# Side-chain replacements in a nanobody against a cupin domain protein

The target was the (S)-ureidoglycine aminohydrolase cupin domain-containing protein from Aliiroseovarius, possibly just one domain of it.

Target sequence: MIPHVVDLSKTSDAKTSRRLADIPNCVVEGDPHQDIWVHSTSPDGKLTVGVWTSTPGKWHAFAGKEEYCYIVSGRCALIHEDGTRQEFTAGGSFFIPDGFKGFWEVIETTTKHFVIRDTKP

Starting nanobody, numbered sequentially along the chain: QVQLQESGGGLVQPGGSLRLSCAASGSISSIEFMGWYRQAPGKQRELVAAIFDDGSTYYADSVKGRFTISRDNAKNTVYLQMNSLKPEDTAVYYCTAENSVTGKQYWGQGTQVTVSS

Folding the sequences together gives this model.
């Protein structure tokens, strides 16, 4: 079957919600709640494209992946384990390489478009 | 979709041991952690132990030193070794897994562990 172009500006039916406090040892500050819309997943499940929203909070960044982010709205930061802080707002884009250790922080409710590649063997 | 199949529950005397197994199948490549919850009658569901993709682990205070979680990546199977079992460990034990990308959480059917004389 020939795939169609996926439009991230439109709503996906594949929505999941989560409260990060439900993940042990994850949240450092606040009570972030997230909505995730999956727009595309590769056949092997290793590439996911979608839209994500998080309310404010700070948590340990998840491992085993690399991620391109484009910030649609809000204000967030990526904080390296050495304390280096990089902030992003609407129009900002960044890449989180595999092996990054640190924190996500959402300062104002943030919406991003993402592409995530699972790097686990 | 991810399917989780538990096994290893049963009846055991106080001080005894059981080993629970949870085999995962399906679209497992993005699972952040796998773990075990338990629920005794009239009690809230409690996270007992978890193992994360980076190998780190979590244990509830009530089971530290008695329970050990481990993973066999070749079989996509997580084990919970339960030693020095007490009557208060009696519960239905549920395997769980969470997709790190989507946040979707998967649950097994549960396996009964009963600790009594």
């Amino acid at each position: 079957m020939i795939p169609h172009v996926v439009d991230l500006s439109k709503t996906s039916d594949a929505k999941t919600s989560r409260r990060l406090a439900d993940i042990p040892n994850c949240v450092v500050e606040g009570d972030p709640h997230q909505d995730i819309w999956v727009h595309s997943t590769s056949p092997d499940g290793k590439l996911t494209v979608g839209v994500w929203t998080s309310t404010p909070g700070k948590w340990h960044a998840f491992a085993g992946k690399e991620e391109y982010c484009y910030i649609v709205s809000g204000r967030c930061a990526l904080i390296h384990e050495d304390g280096t802080r990089q902030e992003f707002t609407a129009g900002g884009s960044f890449f989180i390489p595999d092996g990054f250790k640190g924190f996500w922080e959402v300062i104002e409710t943030t919406t991003k478009h993402f592409v995530i590649r699972d790097t686990k063997p | 979709q991810v399917q989780l199949q538990e096994s290893g529950g049963g009846l055991v005397q106080p001080g005894g041991s059981l080993r629970l197994s949870c085999a995962a199948s399906g679209s497992i490549s993005s699972i952040e952690f796998m773990g075990w919850y338990r629920q005794a009658p009239g009690k809230q569901r409690e996270l007992v132990a978890a193992i994360f993709d980076d190998g780190s682990t979590y244990y509830a205070d009530s089971v530290k030193g008695r329970f050990t979680i481990s993973r066999d990546n070749a079989k996509n199977t997580v084990y919970l070794q339960m030693n020095s079992l007490k009557p208060e460990d009696t519960a239905v034990y549920y395997c769980t897994a969470e997709n790190s990308v989507t946040g979707k959480q998967y649950w097994g059917q549960g396996t009964q562990v009963t600790v009594s004389s």

Every structure and binding effect described here was predicted by computation, not measured at the bench.

## Valine 101 to leucine

Let's begin in the nanobody's CDR3, where Val101 rested against the target's Thr48, Phe114 and Ile116. The variant put leucine there.

This was predicted to impair binding severely, and no reliable complex emerged. Leucine branches farther from the backbone than valine, and that shape may have fitted poorly. The starting design remained the parent, meaning the best design so far, on which the next variant was built.

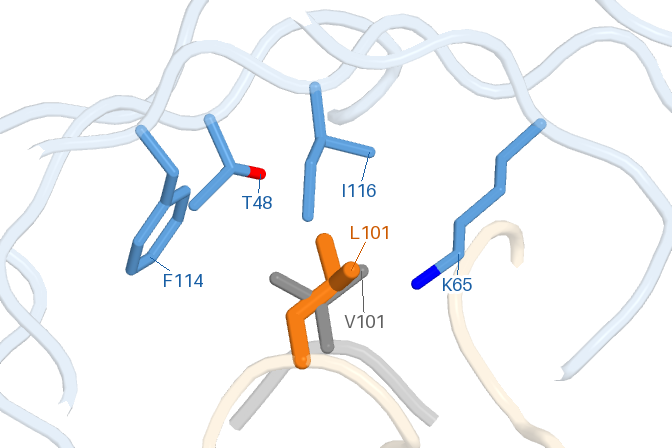
Valine 101 to leucine near Thr48, Phe114 and Ile116, with the old side chain gray, the new one orange and target residues blue. Only one of the repeated predictions is pictured each time, with dashes for its possible hydrogen bonds; the description keeps to bonds found in a majority of the models.

## Glutamate 32 to arginine and glycine 103 to proline

Next came two replacements together. Glu32 in CDR1 lay against the target's Phe62, while Gly103 in CDR3 only grazed its Thr16, Arg18 and Ile36.

Predicted binding was badly impaired, again without a trustworthy pose, and the parent stayed. Arginine reversed a charge and proline constrained the backbone, but this variant could not tell us which mattered.

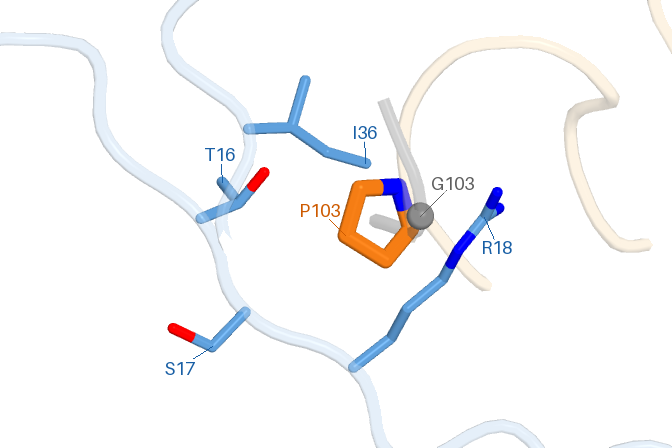
Glycine 103 to proline beside the target's Thr16, Arg18 and Ile36.

## Tyrosine 58 to tryptophan and glutamate 98 to histidine

In CDR2, Tyr58 packed against the target's Pro24. In CDR3, Glu98 touched the target's Ile23 and formed a salt bridge with its Arg18. Both were replaced at once.

The pair was predicted to improve binding greatly, and this variant became the parent. Trp58 stayed on Pro24, and His98 kept the Ile23 contact while hydrogen-bonding to Arg18. In CDR1, the backbone of Ile31 gained a hydrogen bond to the target's Lys120, and Ser29 lost its interactions with Gly45, Lys46 and Lys120.

A broader ring may have covered the proline better, and histidine may have suited a spot that was both polar and greasy. Neither replacement could be credited separately.

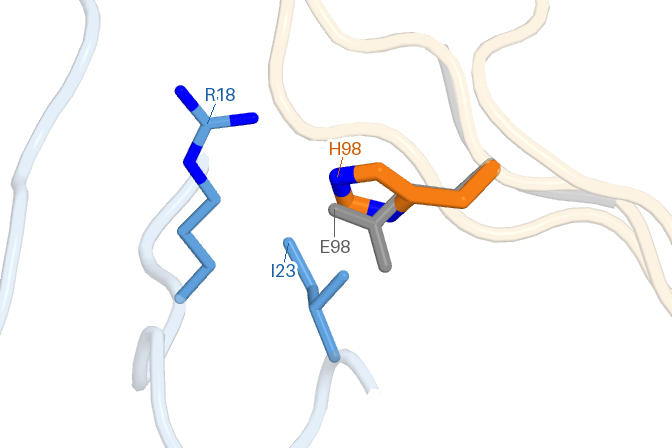
Glutamate 98 to histidine with the target's Arg18 and Ile23.

## Serine 29 to arginine

Ser29 now just brushed the target's Asp44, Gly45, Lys46 and Asp118. What would arginine do there?

Predicted binding hardly moved, so serine stayed. Arg29 packed against Lys46 and Asp118 and hydrogen-bonded to the backbone of Lys120. It also brought its positive charge close to that of Lys46, which may have offset those gains.

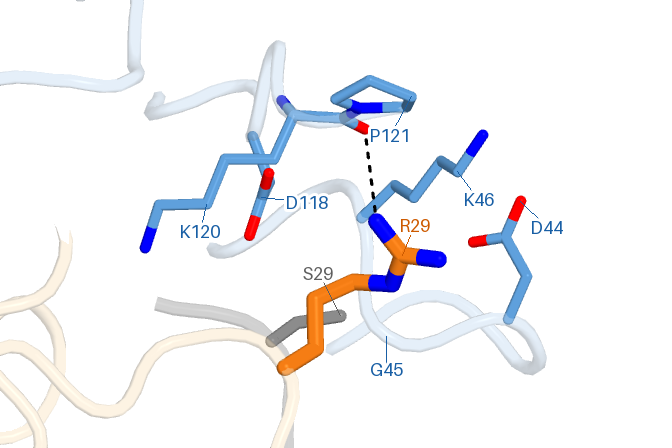
Serine 29 to arginine among the target's Asp44, Lys46, Asp118 and Lys120.

## Valine 101 to phenylalanine

In this parent, Val101 contacted the target's Thr48 and Ile116. The variant gave it the aromatic ring of phenylalanine.

Binding was predicted to be much the same, and valine was retained. Phe101 kept Ile116 but exchanged Thr48 for Lys65 and Asp118. The nanobody's Ser29 regained its backbone hydrogen bond to Lys120, while its Ser30 lost a hydrogen bond to Asp118. Since a larger residue could be accommodated, bulk alone seemed an unlikely explanation for the leucine result.

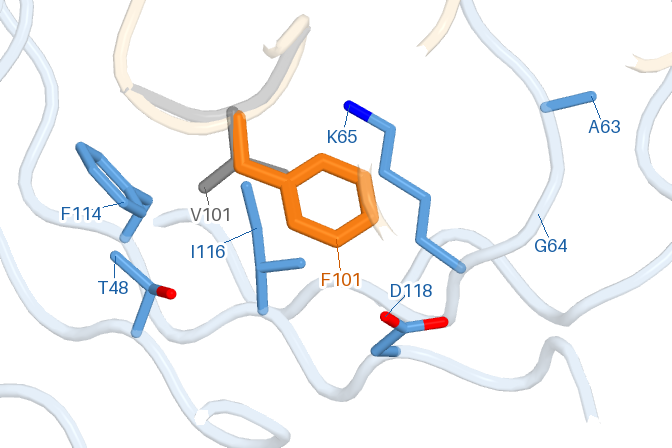
Valine 101 to phenylalanine near the target's Thr48, Lys65, Ile116 and Asp118.

## Isoleucine 31 to leucine

Back in CDR1, Ile31 hydrogen-bonded through its backbone to the target's Lys120. It was exchanged for its isomer, leucine.

The exchange had no appreciable predicted effect on binding and was not kept. Leu31 made the same bond, and the backbone of neighboring Ser29 also reached Lys120. A main-chain contact would plausibly be indifferent to so modest a side-chain change.

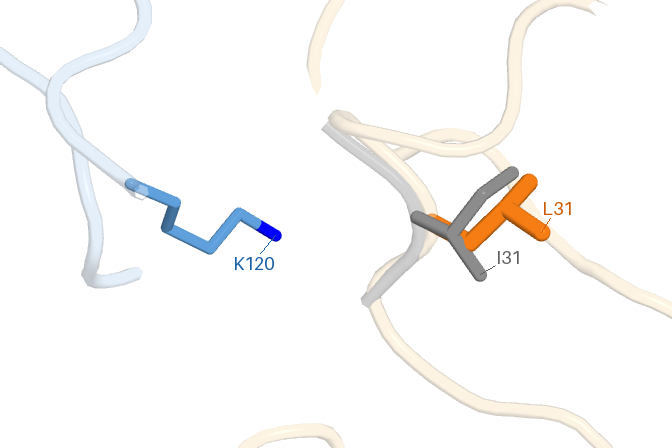
Isoleucine 31 to leucine next to the target's Lys120.

## Valine 101 to isoleucine

This variant lengthened Val101, which sat on the target's Thr48 and Ile116, by one carbon to make isoleucine.

Predicted binding stayed level, and the parent stood. Ile101 touched the same residues. Isoleucine preserves valine's branch near the backbone, so it probably sat similarly, with the extra carbon finding nothing useful to do.

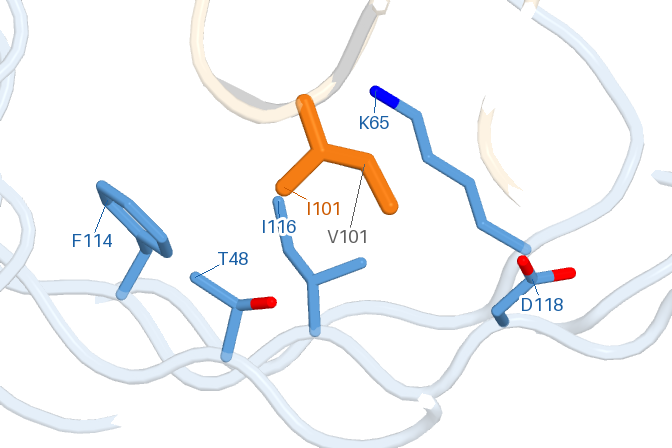
Valine 101 to isoleucine with the target's Thr48, Phe114 and Ile116.

## Threonine 102 to leucine

One step along CDR3, Thr102 leaned on Val38, in a strand of the target. Leucine took its place.

The replacement was predicted to impair binding sharply, and it was discarded. Yet Leu102 still packed against Val38, and its backbone gained a hydrogen bond to the target's Thr16. The contacts did not explain the loss, though threonine's compact shape or hydroxyl may have helped support the loop.

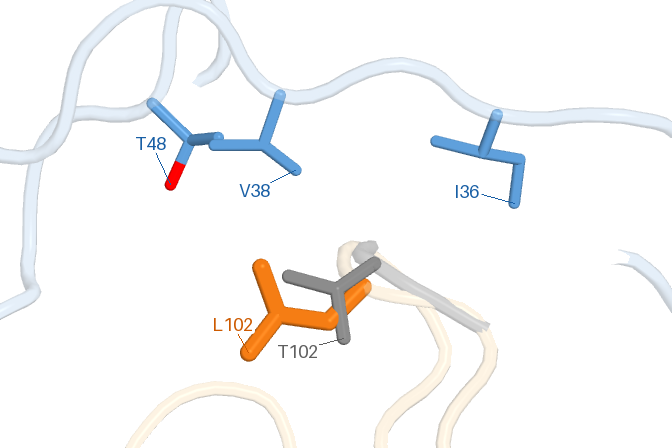
Threonine 102 to leucine near the target's Ile36, Val38 and Thr48.

## Glutamate 32 to methionine and phenylalanine 52 to glutamine

Here Glu32, which contacted the target's Phe62, became methionine. At the same time Phe52 in CDR2, which contacted its Pro24, became glutamine.

Together they left predicted binding about where it was, and neither was adopted. Met32 remained against Phe62, Gln52 only skimmed Pro24 and Asn25, and the nanobody's Ser30 lost a hydrogen bond to Asp118. A gain at one position might have hidden a loss at the other, or both replacements might have been neutral.

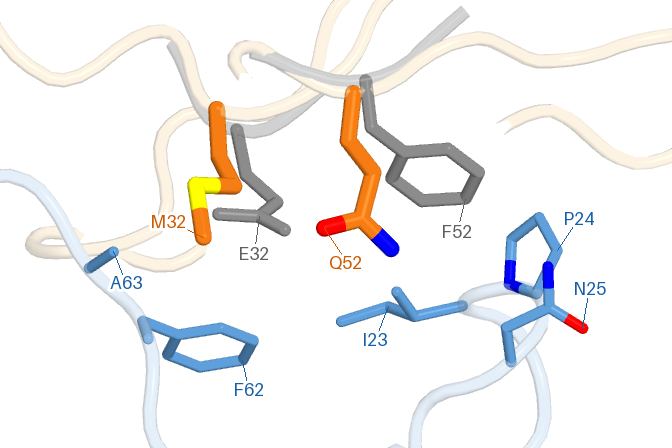
Glutamate 32 to methionine and phenylalanine 52 to glutamine, with the target's Pro24, Asn25 and Phe62.

## Valine 101 to leucine and glycine 103 to proline

Two earlier replacements were now combined on the current parent. Val101 packed against the target's Thr48 and Ile116, and Gly103 lay lightly by its Thr16, Arg18 and Ile36.

A steep loss of binding was predicted, with no dependable docking arrangement, so the parent was unchanged. Leucine alone had done this to the starting design, which left proline's own contribution unresolved.

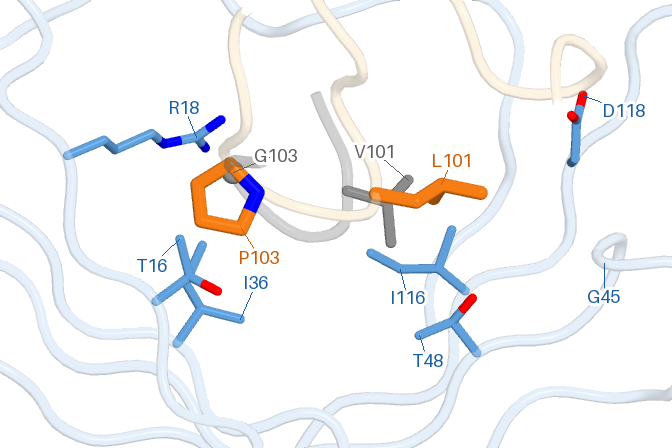
Valine 101 to leucine and glycine 103 to proline, near the target's Thr16, Arg18, Ile36, Thr48 and Ile116.

## Tryptophan 58 to leucine

Trp58 rested on the target's Pro24. This variant swapped its ring system for the smaller, aliphatic leucine.

The prediction showed little difference in binding, and tryptophan stayed. Leu58 packed against the target's Asn25 instead. The large ring thus appeared dispensable, hinting that His98 mattered more in the earlier pair, although histidine was never tested alone.

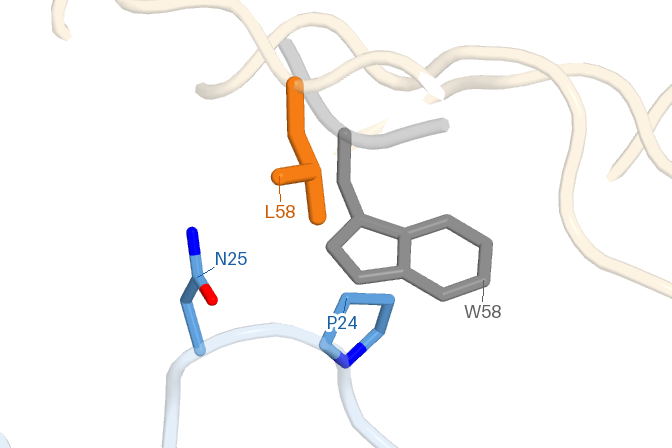
Tryptophan 58 to leucine beside the target's Pro24 and Asn25.

## Phenylalanine 52 to arginine

Phe52 also lay against the target's Pro24, and this time it became arginine.

Binding was predicted neither to improve nor to suffer noticeably, so phenylalanine remained. Arg52 hydrogen-bonded to the backbone of Pro24 and Asn25. The nanobody's Ala50 came into contact with Pro24, and the backbone of its Thr57 bonded to Asn25. These new interactions may simply have compensated for the lost ring.

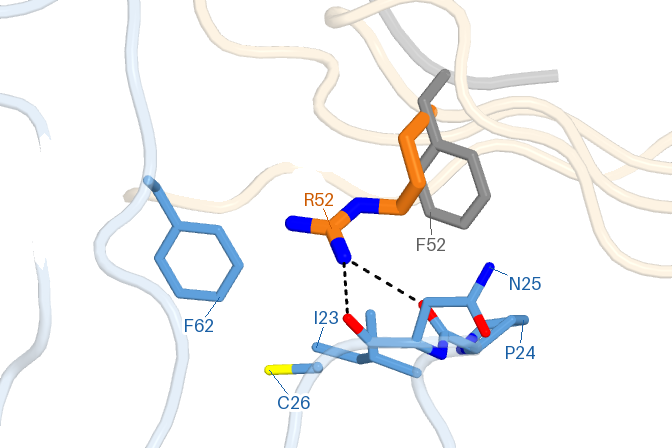
Phenylalanine 52 to arginine along the target loop containing Ile23, Pro24 and Asn25.

## Phenylalanine 33 to tyrosine

In CDR1, Phe33 packed against Ile23 and Pro24 of that same target loop. Tyrosine added a hydroxyl to its ring.

This was predicted to improve binding, and the variant became the new parent. Tyr33 kept the same partners, with no new hydrogen bond to the target, so the contacts offered no clear reason for the gain.

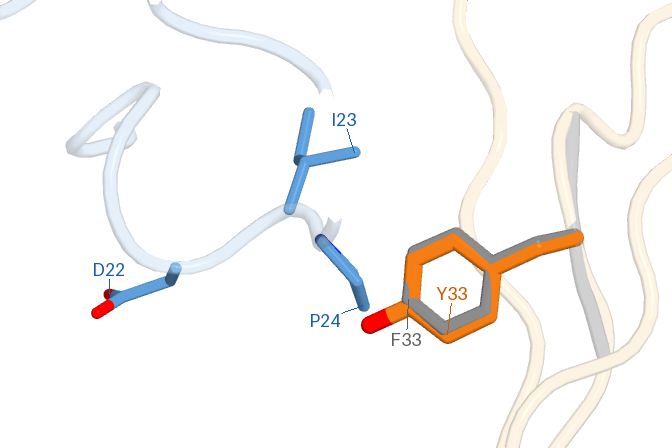
Phenylalanine 33 to tyrosine near the target's Asp22, Ile23 and Pro24.

## Glutamate 32 to leucine

Next door, Glu32 still lay against the target's Phe62. It was now replaced on its own, with leucine.

Predicted binding improved, and leucine was carried forward. Leu32 contacted the target's Ile23 as well as Phe62. A hydrocarbon side chain probably suited those nonpolar neighbors better than a carboxylate, which is costly to shield from water. Methionine had brought no net gain, but it had not reached Ile23 and had come with a second replacement.

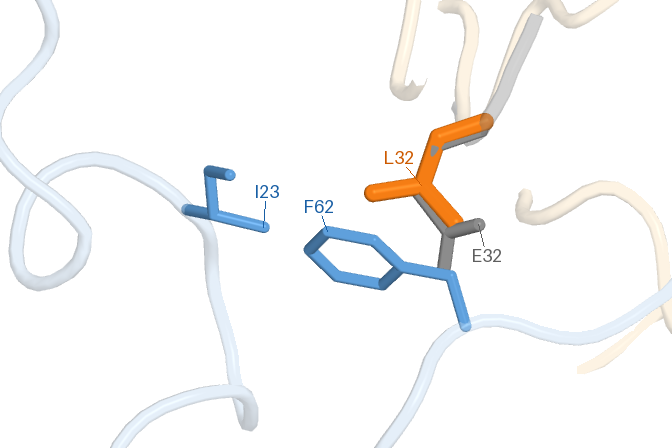
Glutamate 32 to leucine with the target's Ile23 and Phe62.

## Glycine 103 to lysine

Gly103 made only glancing contact with the target's Thr16, Arg18 and Ile36. The variant gave it the long, positively charged side chain of lysine.

Binding was predicted to be heavily impaired, and the complex could not be modelled with confidence. Glycine stayed. There may have been too little room for a side chain, or the loop may have needed glycine's backbone freedom. Repulsion from Arg18 could have added to the cost.

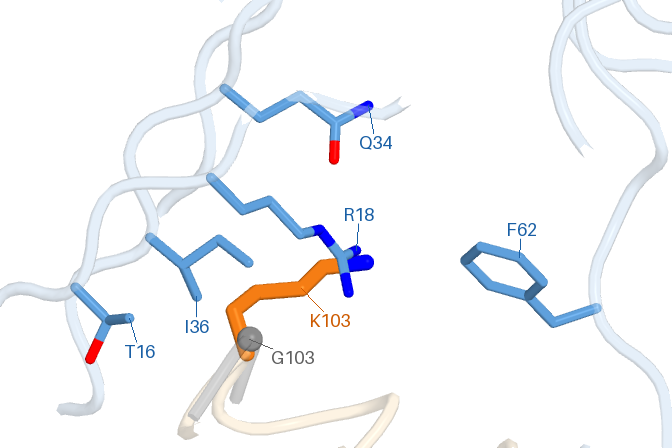
Glycine 103 to lysine, laid onto the parent's pose near the target's Thr16, Arg18 and Ile36.

## Tyrosine 33 to phenylalanine

Tyr33, on the target's Ile23 and Pro24, was turned back into phenylalanine, now with Leu32 beside it.

The reversal left predicted binding essentially unchanged, and the parent kept tyrosine. Phe33 touched the same residues. The hydroxyl's earlier advantage therefore looked uncertain, or dependent on the residue at position 32. The ring was probably what made the useful contact.

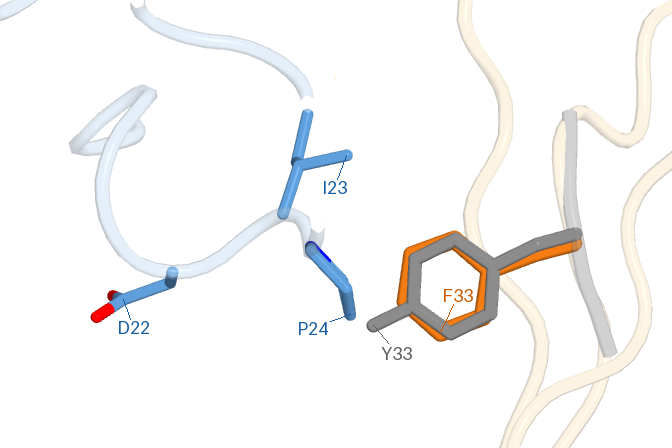
Tyrosine 33 to phenylalanine near the target's Asp22, Ile23 and Pro24.

## Glycine 103 to proline

Now proline alone replaced Gly103, at the fringe of the target's Thr16, Arg18 and Ile36.

It was predicted to impair binding greatly and was dropped. Pro103 did pack against those residues, and the nanobody's Trp58 gained contact with the target's Asn25, so more contact did not mean a better design. With uncharged proline faring badly as well as lysine, crowding or backbone geometry seemed the likelier shared cause.

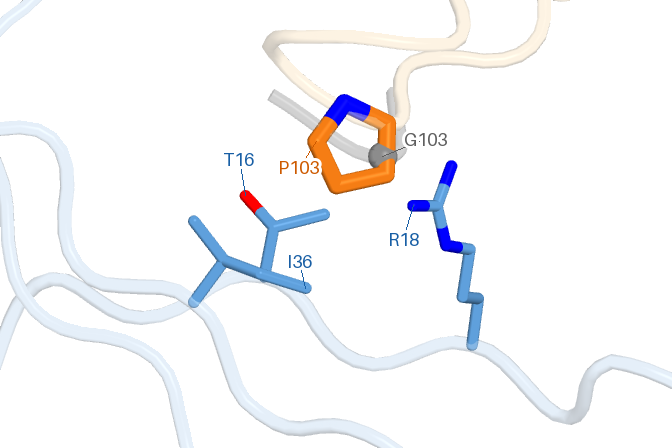
Glycine 103 to proline with the target's Thr16, Arg18 and Ile36.

## Threonine 57 to phenylalanine

Thr57 in CDR2 scarcely reached the target's Asn25. The variant placed phenylalanine there.

No real change in binding was predicted, and threonine was kept. Phe57 was just as marginal to Asn25, presumably because this side chain lay outside the main contact surface.

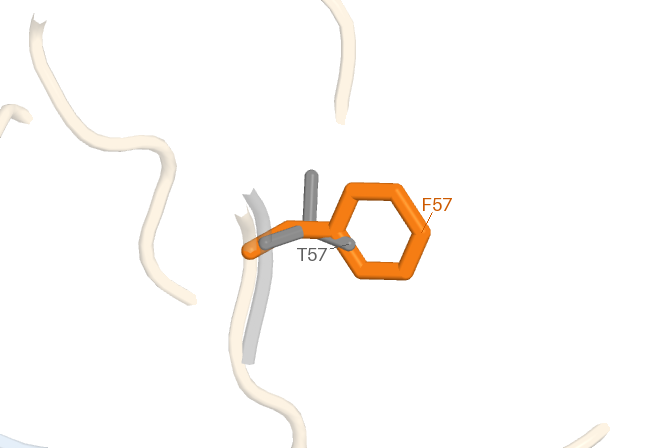
Threonine 57 to phenylalanine, with no target residue close enough to be drawn.

## What the predictions favored

The best design carried four replacements: glutamate 32 to leucine, phenylalanine 33 to tyrosine, tyrosine 58 to tryptophan and glutamate 98 to histidine. It was predicted to bind far better than the starting nanobody, with a confidently modelled interface.

Final sequence: QVQLQESGGGLVQPGGSLRLSCAASGSISSILYMGWYRQAPGKQRELVAAIFDDGSTWYADSVKGRFTISRDNAKNTVYLQMNSLKPEDTAVYYCTAHNSVTGKQYWGQGTQVTVSS

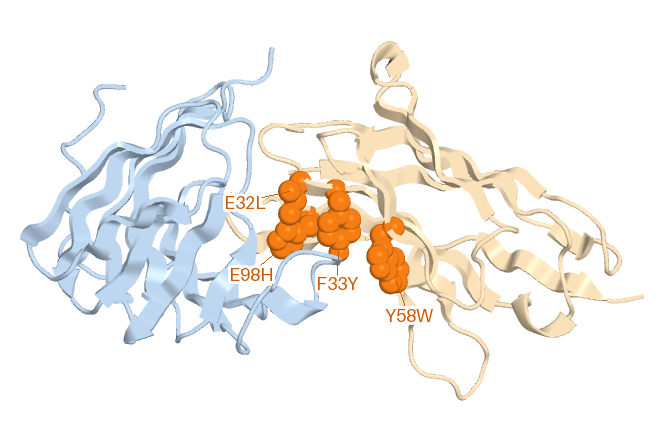
The whole final complex, with the target pale blue, the nanobody pale orange and the side chains that differ from the start as orange spheres.

So what did this target want? The predictions favored nonpolar cover for its Ile23, Pro24 and Phe62. On the nanobody, that meant leucine at 32 and an aromatic ring at 33, with framework Leu47, Phe52 and Trp58 gathered around Pro24. Positions 52 and 58 tolerated other chemistry without benefit.

The favored design held the target's Arg18 through His98 and the backbone of Ser100. Its Ser30 hydrogen-bonded to the target's Asp118, and its Asp53 formed a salt bridge with Lys120, though none of these last three nanobody positions was varied. The replacements tried at 29, 31 and 57 added nothing.

CDR3 was the least forgiving region. Against the target's strands, the predictions favored a hydrophobic residue at 101, with valine, isoleucine and phenylalanine about equal, followed by threonine at 102 and glycine at 103. They argued against leucine at 101 or 102, and against proline or lysine at 103, even where a replacement made extra contacts.